The target is the tail fiber assembly protein from Enterobacteriaceae.

Target sequence: MKNVIYFSASTCGFYDSRALSDYILRGTFPDDAVEMTEEEISHFYMVHTPVGKTLGSNAGRPSWTDTPPPSENELIAAAERKKKNLIDAANEYINSKQWPGKAAIGRLRSDELTQYNLWLDYLDEVESVNVDDPQNIIWPQRPEI

Starting minibinder: SKLSLAERIAETVENAFENADPERRLAYIRFANAFAAFVKKNGEVKSAEEVIEELLEKKLISEEEYKEHEEEFREFLEELFEVLKEEQ

Predicted complex (target, then binder):
Amino acid sequence: MKNVIYFSASTCGFYDSRALSDYILRGTFPDDAVEMTEEEISHFYMVHTPVGKTLGSNAGRPSWTDTPPPSENELIAAAERKKKNLIDAANEYINSKQWPGKAAIGRLRSDELTQYNLWLDYLDEVESVNVDDPQNIIWPQRPEI
Amino acid sequence: SKLSLAERIAETVENAFENADPERRLAYIRFANAFAAFVKKNGEVKSAEEVIEELLEKKLISEEEYKEHEEEFREFLEELFEVLKEEQ
Repeated sequence: MKNVIYFSASTCGFYDSRALSDYILRGTFPDDAVEMTEEEISHFYMVHTPVGKTLGSNAGRPSWTDTPPPSENELIAAAERKKKNLIDAANEYINSKQWPGKAAIGRLRSDELTQYNLWLDYLDEVESVNVDDPQNIIWPQRPEI
Repeated sequence: SKLSLAERIAETVENAFENADPERRLAYIRFANAFAAFVKKNGEVKSAEEVIEELLEKKLISEEEYKEHEEEFREFLEELFEVLKEEQ
């Protein structure tokens, strides 16, 4: 059988005629699916998404639409992830220098103590970042080595 | 050699598609989808005609579309019924 590709606007998905038996068995073929033309296949099916675009639909047909901006919840989650990564990286750096152990037994040099204090101040600043207003975050600047 | 259920359904669909235009192909698929789901859920049905009557009565398939090529669609669904029942 010739390979026919169907597009569903409701799922924004492609459906290959060679898998129709599976779709029928599982009941997953969308009611709104339409047969794609050869031109549509060449422009949309298994084609690299253009920069700044995502697959969408227009009047039941495939179309490249602008990538939507992230939601507020997505921005908050991204900010939480960044906060965690900055804290983890700072602690990894501090521990790699063995500064906590040296501080406890009085073995820090004065240049090491200065650096250790800068990194602890940085950690305090990052910990205090409020991620609930993600568009107004000013991220603390990492200490220079 | 014994074909799998999926392979037998694919053969049935391929035969129906041989001379069908795109709109009729979509009708075949929609009917097959609703028909197979009903047969699977109601394993006690005895004939394709029984299933077709139920699908039409419950408006699970379009009567208008079905009647446009009723003989072809009925023959297809009768064949699909045999394939689905043999798996059991």

Every structure and effect described here comes from computation, not measurement.

What happens when the binder's L26 becomes phenylalanine (L26F)?

Prediction: Affinity is much lower. In the starting design, our baseline, L26 sits in helix 2 against the target's Y6 and F29. The mutant has no reliable pose, so its contacts are unknown, but a rigid ring may fit between these aromatic residues less readily than leucine.

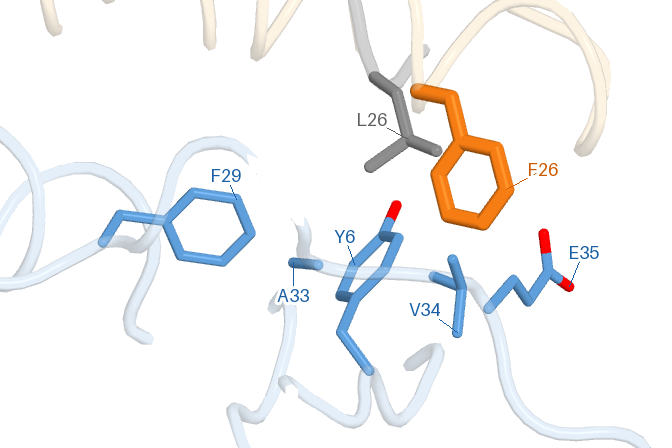
L26F beside target Y6 and F29, with the old side chain gray, the new one orange and target residues blue. Throughout, dashed lines are the polar contacts of just the one model drawn; a bond that most other predictions lack is treated as absent in the text.

How does the pair R30V and N33Y fare?

Prediction: It binds far worse, and cannot be placed with confidence. In the baseline's helix 2, R30 hydrogen-bonds to the backbone of target D31, while N33 rests on target G27. Valine cannot make that side-chain bond and tyrosine needs more room, so either could be responsible.

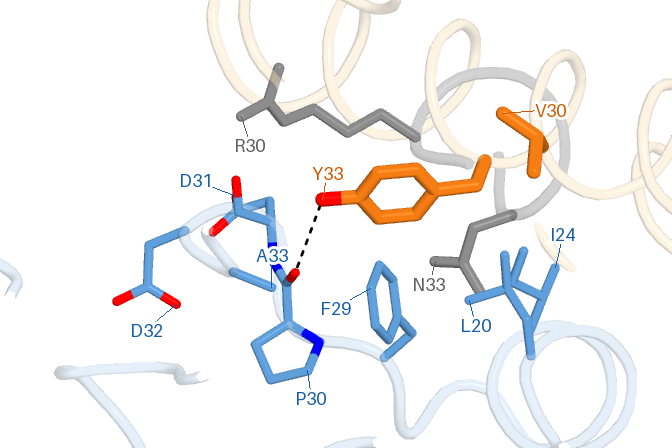
R30V and N33Y with target I24, F29 and D31.

What does A6L do in helix 1?

Prediction: Affinity is lower, and the binding mode is uncertain. The binder's A6 makes a backbone hydrogen bond to target S21. Leucine keeps the same backbone, so the likelier difficulty is its bulk where the two helices come close.

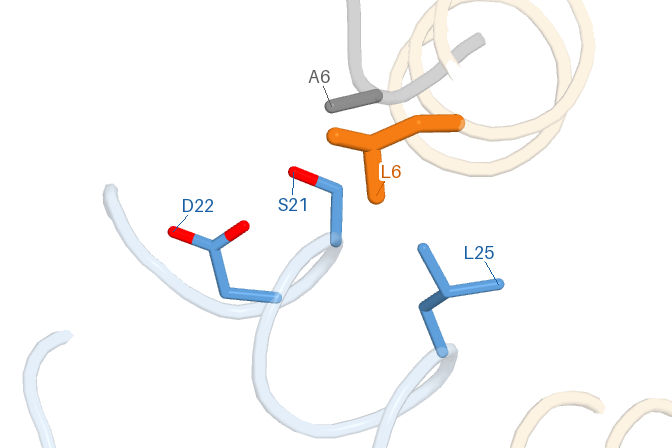
A6L near target S21, D22 and L25.

What is the effect of N33D alone?

Prediction: The mutant binds much worse, with no dependable pose. Aspartate is about the size of the asparagine that touches target G27, but it is negatively charged and lacks the amide's hydrogen-bond donor. That chemistry may be a poor match for the backbone carbonyls of the target's loop.

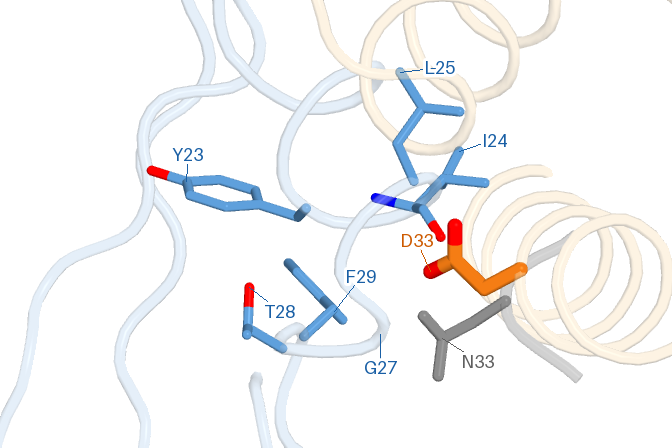
N33D laid onto the baseline pose, near target G27, T28 and F29.

What about I29W together with N33S?

Prediction: Affinity falls sharply, and no convincing complex forms. From helix 2, I29 fills a hydrophobic patch made by the target's Y6, L20 and F29. Tryptophan may overfill it, and serine may fall short of target G27, but their effects cannot be separated.

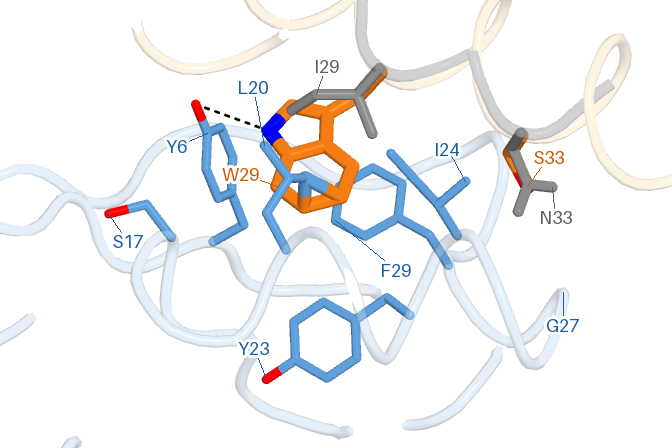
I29W and N33S with target Y6, L20, G27 and F29.

How does I9R affect binding?

Prediction: The mutant binds far worse. The baseline's I9, in helix 1, lies against S21 and L25 of the target helix. No trustworthy pose shows where arginine goes, but a long, charged side chain is plausibly costly on this largely nonpolar surface.

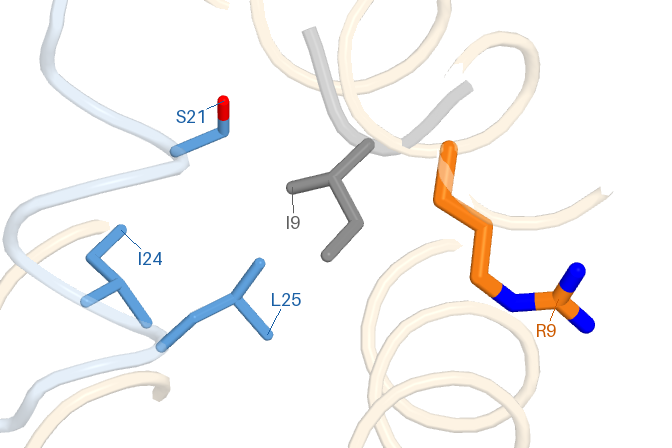
I9R beside target S21, I24 and L25.

What follows from combining E14A and I29V?

Prediction: The pair is expected to reduce affinity, and the pose is unresolved. The binder's E14, in helix 1, touches target M1, and I29 meets target Y6, L20 and F29. Both replacements are shorter and may leave gaps, though neither is tested alone.

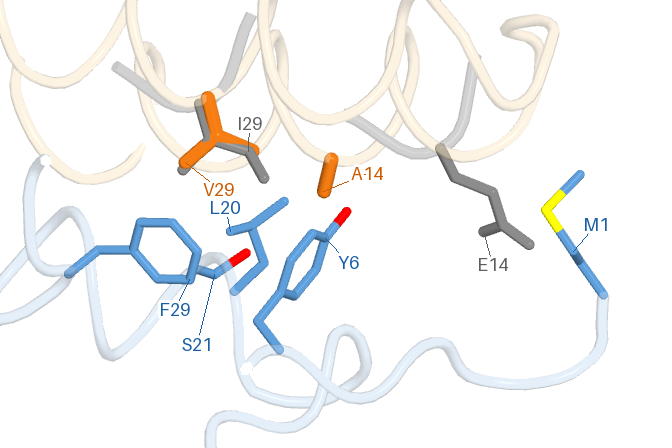
E14A and I29V with target M1, Y6, L20 and F29.

What does E72P do in helix 4?

Prediction: Affinity is higher, and this mutant becomes the baseline. Neither glutamate nor proline keeps up any contact with the target. Elsewhere, the binder loses the A6 bond to target S21, the I9 contact with target L25 and the I29 contact with target Y6. These changes do not explain the gain; proline may act indirectly through the binder's fold.

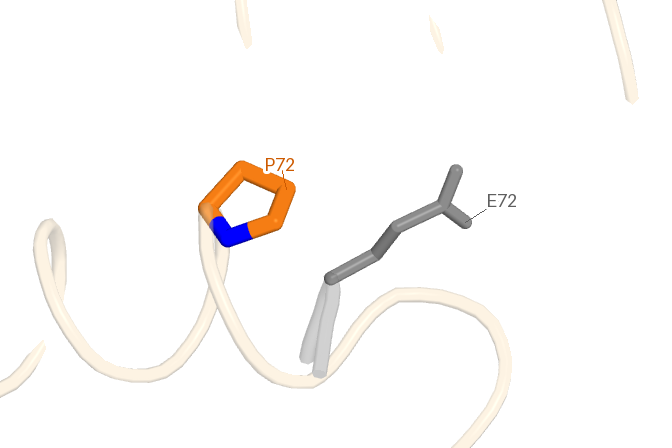
E72P, with the earlier binder laid onto the mutant's pose and no target residue close enough to draw.

How do A32L and N33S fare on this baseline?

Prediction: They bind worse. In helix 2, leucine touches target I24 just as alanine does, adding no new partner. The baseline's N33 now lies against target G27 and F29 and hydrogen-bonds to the backbone of target T28 and F29, whereas serine only grazes that loop. The missing bonds are a plausible cause, although A32L may contribute.

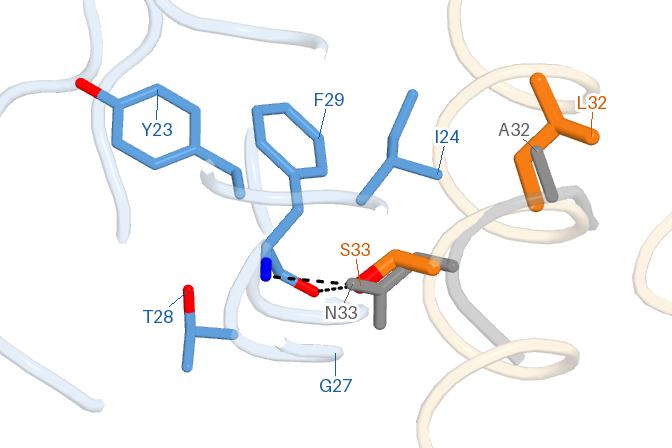
A32L and N33S near target I24, G27, T28 and F29.

What happens with E7Q?

Prediction: Affinity is lower. The mutation removes a negative charge from helix 1 while keeping much the same shape. Neither residue has a lasting contact with the target, so the interface offers no clear explanation.

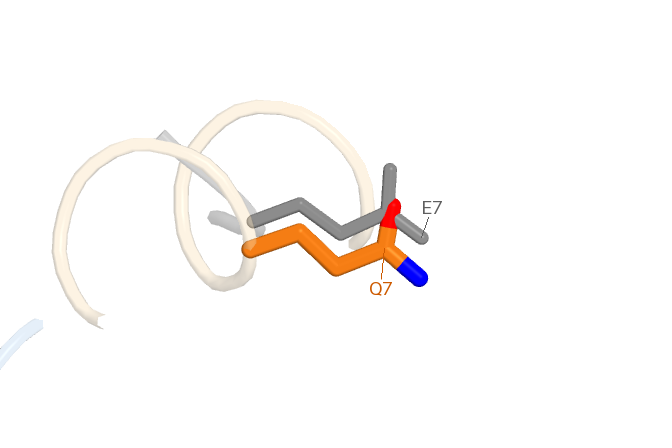
E7Q, with no target residue close enough to draw.

What is the outcome of E18K with L26Q?

Prediction: The mutant binds worse. Position 18, in helix 1, has no persistent target contact with either charge. The binder's L26 meets target Y6, F29 and V34, but glutamine keeps only V34. The binder also loses the R30 bonds to the backbone of target D31 and A33, and the N33 contact with target G27.

New contacts form from I29 to target Y6, N33 to target D31 and L84 to target L25, apparently without compensating. Together with L26F, this suggests that position 26 needs both leucine's shape and its nonpolar character, though E18K is not ruled out.

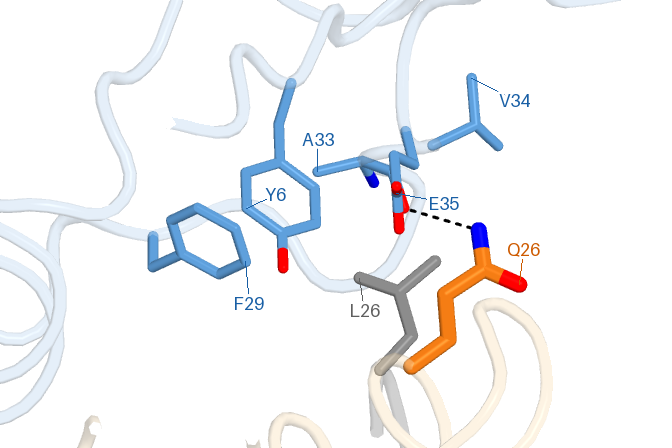
L26Q beside target Y6, F29 and V34.

What if V13Y is paired with K40H?

Prediction: Affinity is far lower, and the binder finds no reliable position. Its V13, in helix 1, rests on target L20, while K40, in helix 2, hydrogen-bonds to the backbone of target L25 and R26. Tyrosine could crowd the first site, and histidine could lack the reach for the second.

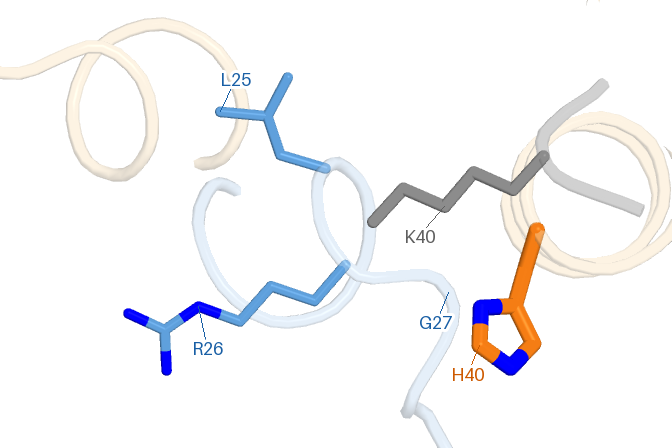
K40H laid onto the baseline pose, near target L25, R26 and G27.

What do R30K and N33D do together?

Prediction: They are expected to reduce affinity greatly, leaving the pose in doubt. The baseline's R30 bonds to the backbone of target D31 and A33, and N33 to that of target T28 and F29. Lysine keeps the charge but lacks arginine's forked set of donors. Since N33D alone is already costly in the starting design, lysine's share is unclear.

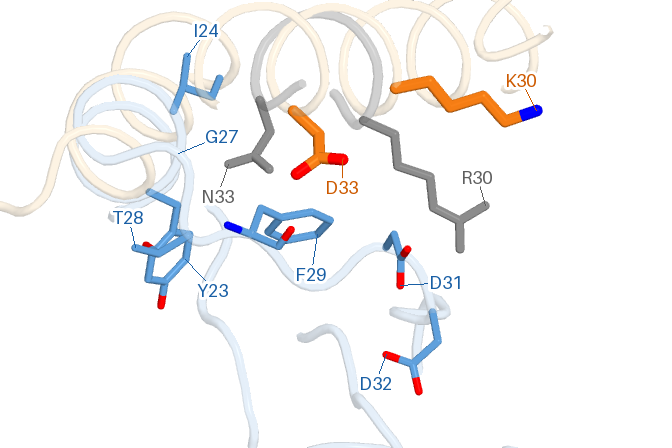
R30K and N33D laid onto the baseline pose, near target T28, F29 and D31.

How does the binder respond to N33Y and K40Y?

Prediction: It binds worse. Y33 lies against target I24, G27 and F29, trading asparagine's backbone bonds for a bond to the backbone of target G27. Y40 touches target L25 but gives up lysine's hydrogen bonds. The binder's I29 regains target Y6, while L26 loses target F29 and R30 loses its backbone bonds. The added aromatic surface seems not to repay the disturbed polar network.

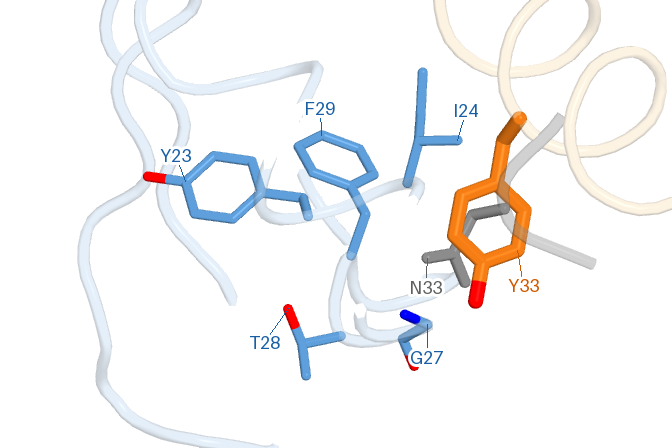
N33Y beside target I24, G27 and F29.

What comes of K2L and E14L in helix 1?

Prediction: Affinity is much higher, and this mutant, which retains E72P, becomes the baseline. Where E14 touches target M1, L14 settles against target S17 and L20. L2 only brushes target L25, while K2 has no regular contact. The pose shifts, bringing the binder's A6 onto target L25 and A10 onto target L20 and S21.

Helix 2 gives up the R30 bond to target A33, the A32 contact with target I24 and the N33 contact with target G27. A leucine large enough to reach target L20 may help seat helix 1, but neither mutation is tested alone.

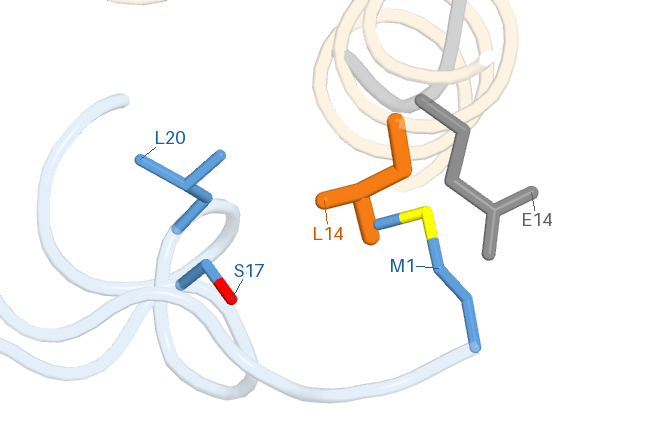
E14L with target M1, S17 and L20.

What is the effect of V13A with L60V?

Prediction: The mutant binds much worse. The binder's V13 sits on target L20, and L60, in a loop, lies against target D31. Both smaller replacements hardly reach these partners, and a new contact between the binder's E18 and target M1 does not appear to compensate. Looser packing at either site could explain the loss.

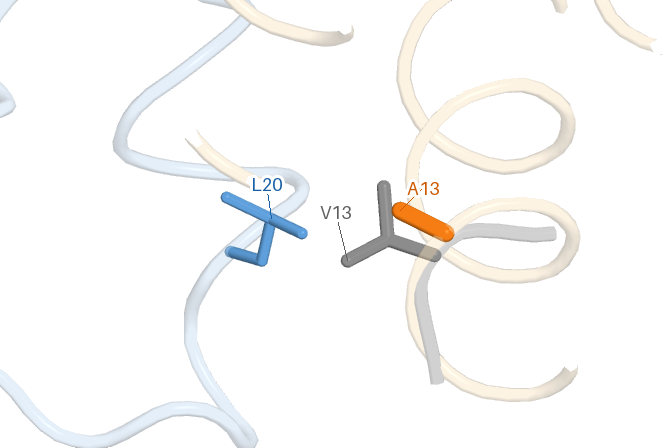
V13A next to target L20.

How do R25A and I29V fare in helix 2?

Prediction: Affinity drops steeply, with no credible pose. In the baseline, R25 forms a salt bridge with target E35, and I29 contacts target Y6, L20 and F29. Alanine cannot make the bridge and valine offers less hydrophobic surface; either or both may matter.

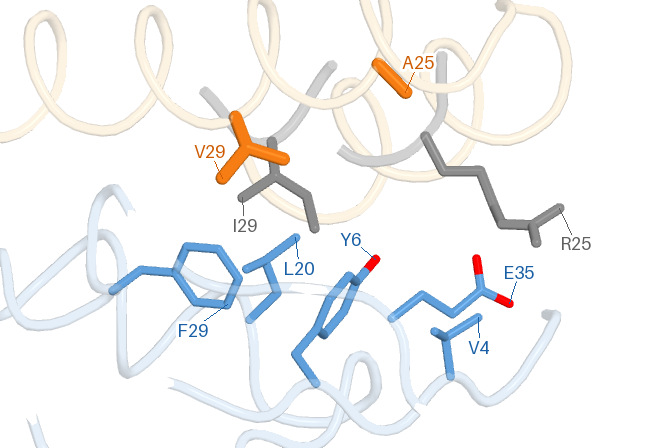
R25A and I29V with target Y6, L20, F29 and E35.

The best design overall carries K2L, E14L and E72P. It has a confidently modelled interface and is predicted to bind far better than the starting design.

Final sequence: SLLSLAERIAETVLNAFENADPERRLAYIRFANAFAAFVKKNGEVKSAEEVIEELLEKKLISEEEYKEHEEPFREFLEELFEVLKEEQ

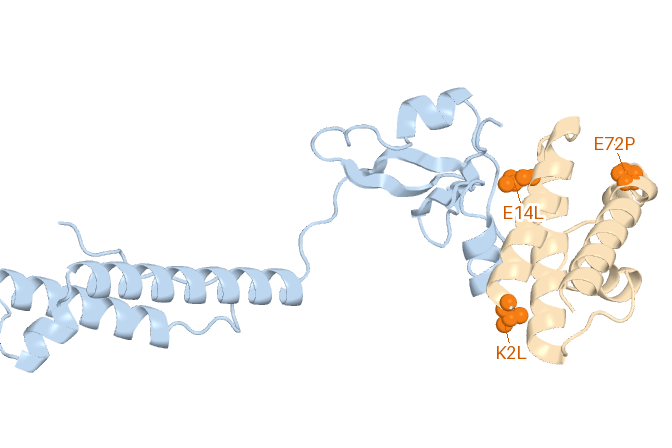
The whole final complex, with the target pale blue, the binder pale orange and side chains that differ from the start as orange spheres.

What does this target want from a binder?

The predictions favor closely fitted, nonpolar side chains on helix 1 against the target helix. The binder's A6 and A10 lie along target L20, S21, I24 and L25, I9 meets target I24, and V13 and L14 gather around target L20. F17 extends this surface to target M1 and V4. On helix 2, the predictions favor the medium-sized aliphatic L26 and I29 against target Y6 and F29.

Around this core, the preferred design uses long, positive side chains: R25 pairs with target E35, R30 bonds to the backbone of target D31, and K40 bonds to the backbone of target I24 and L25. The binder's P22 and L60 add packing on target E35 and D31. The predictions also favor keeping E7, which now touches target S21, the proline at 72, and N33, although it is no longer among the main contacts.

The single mutations argue against extra bulk at binder position 6, arginine at 9, phenylalanine at 26 and aspartate at 33. Resizing V13 or I29, or replacing R25, R30 or K40, also accompanies lower predicted affinity, but that evidence comes only from paired mutations and is less certain.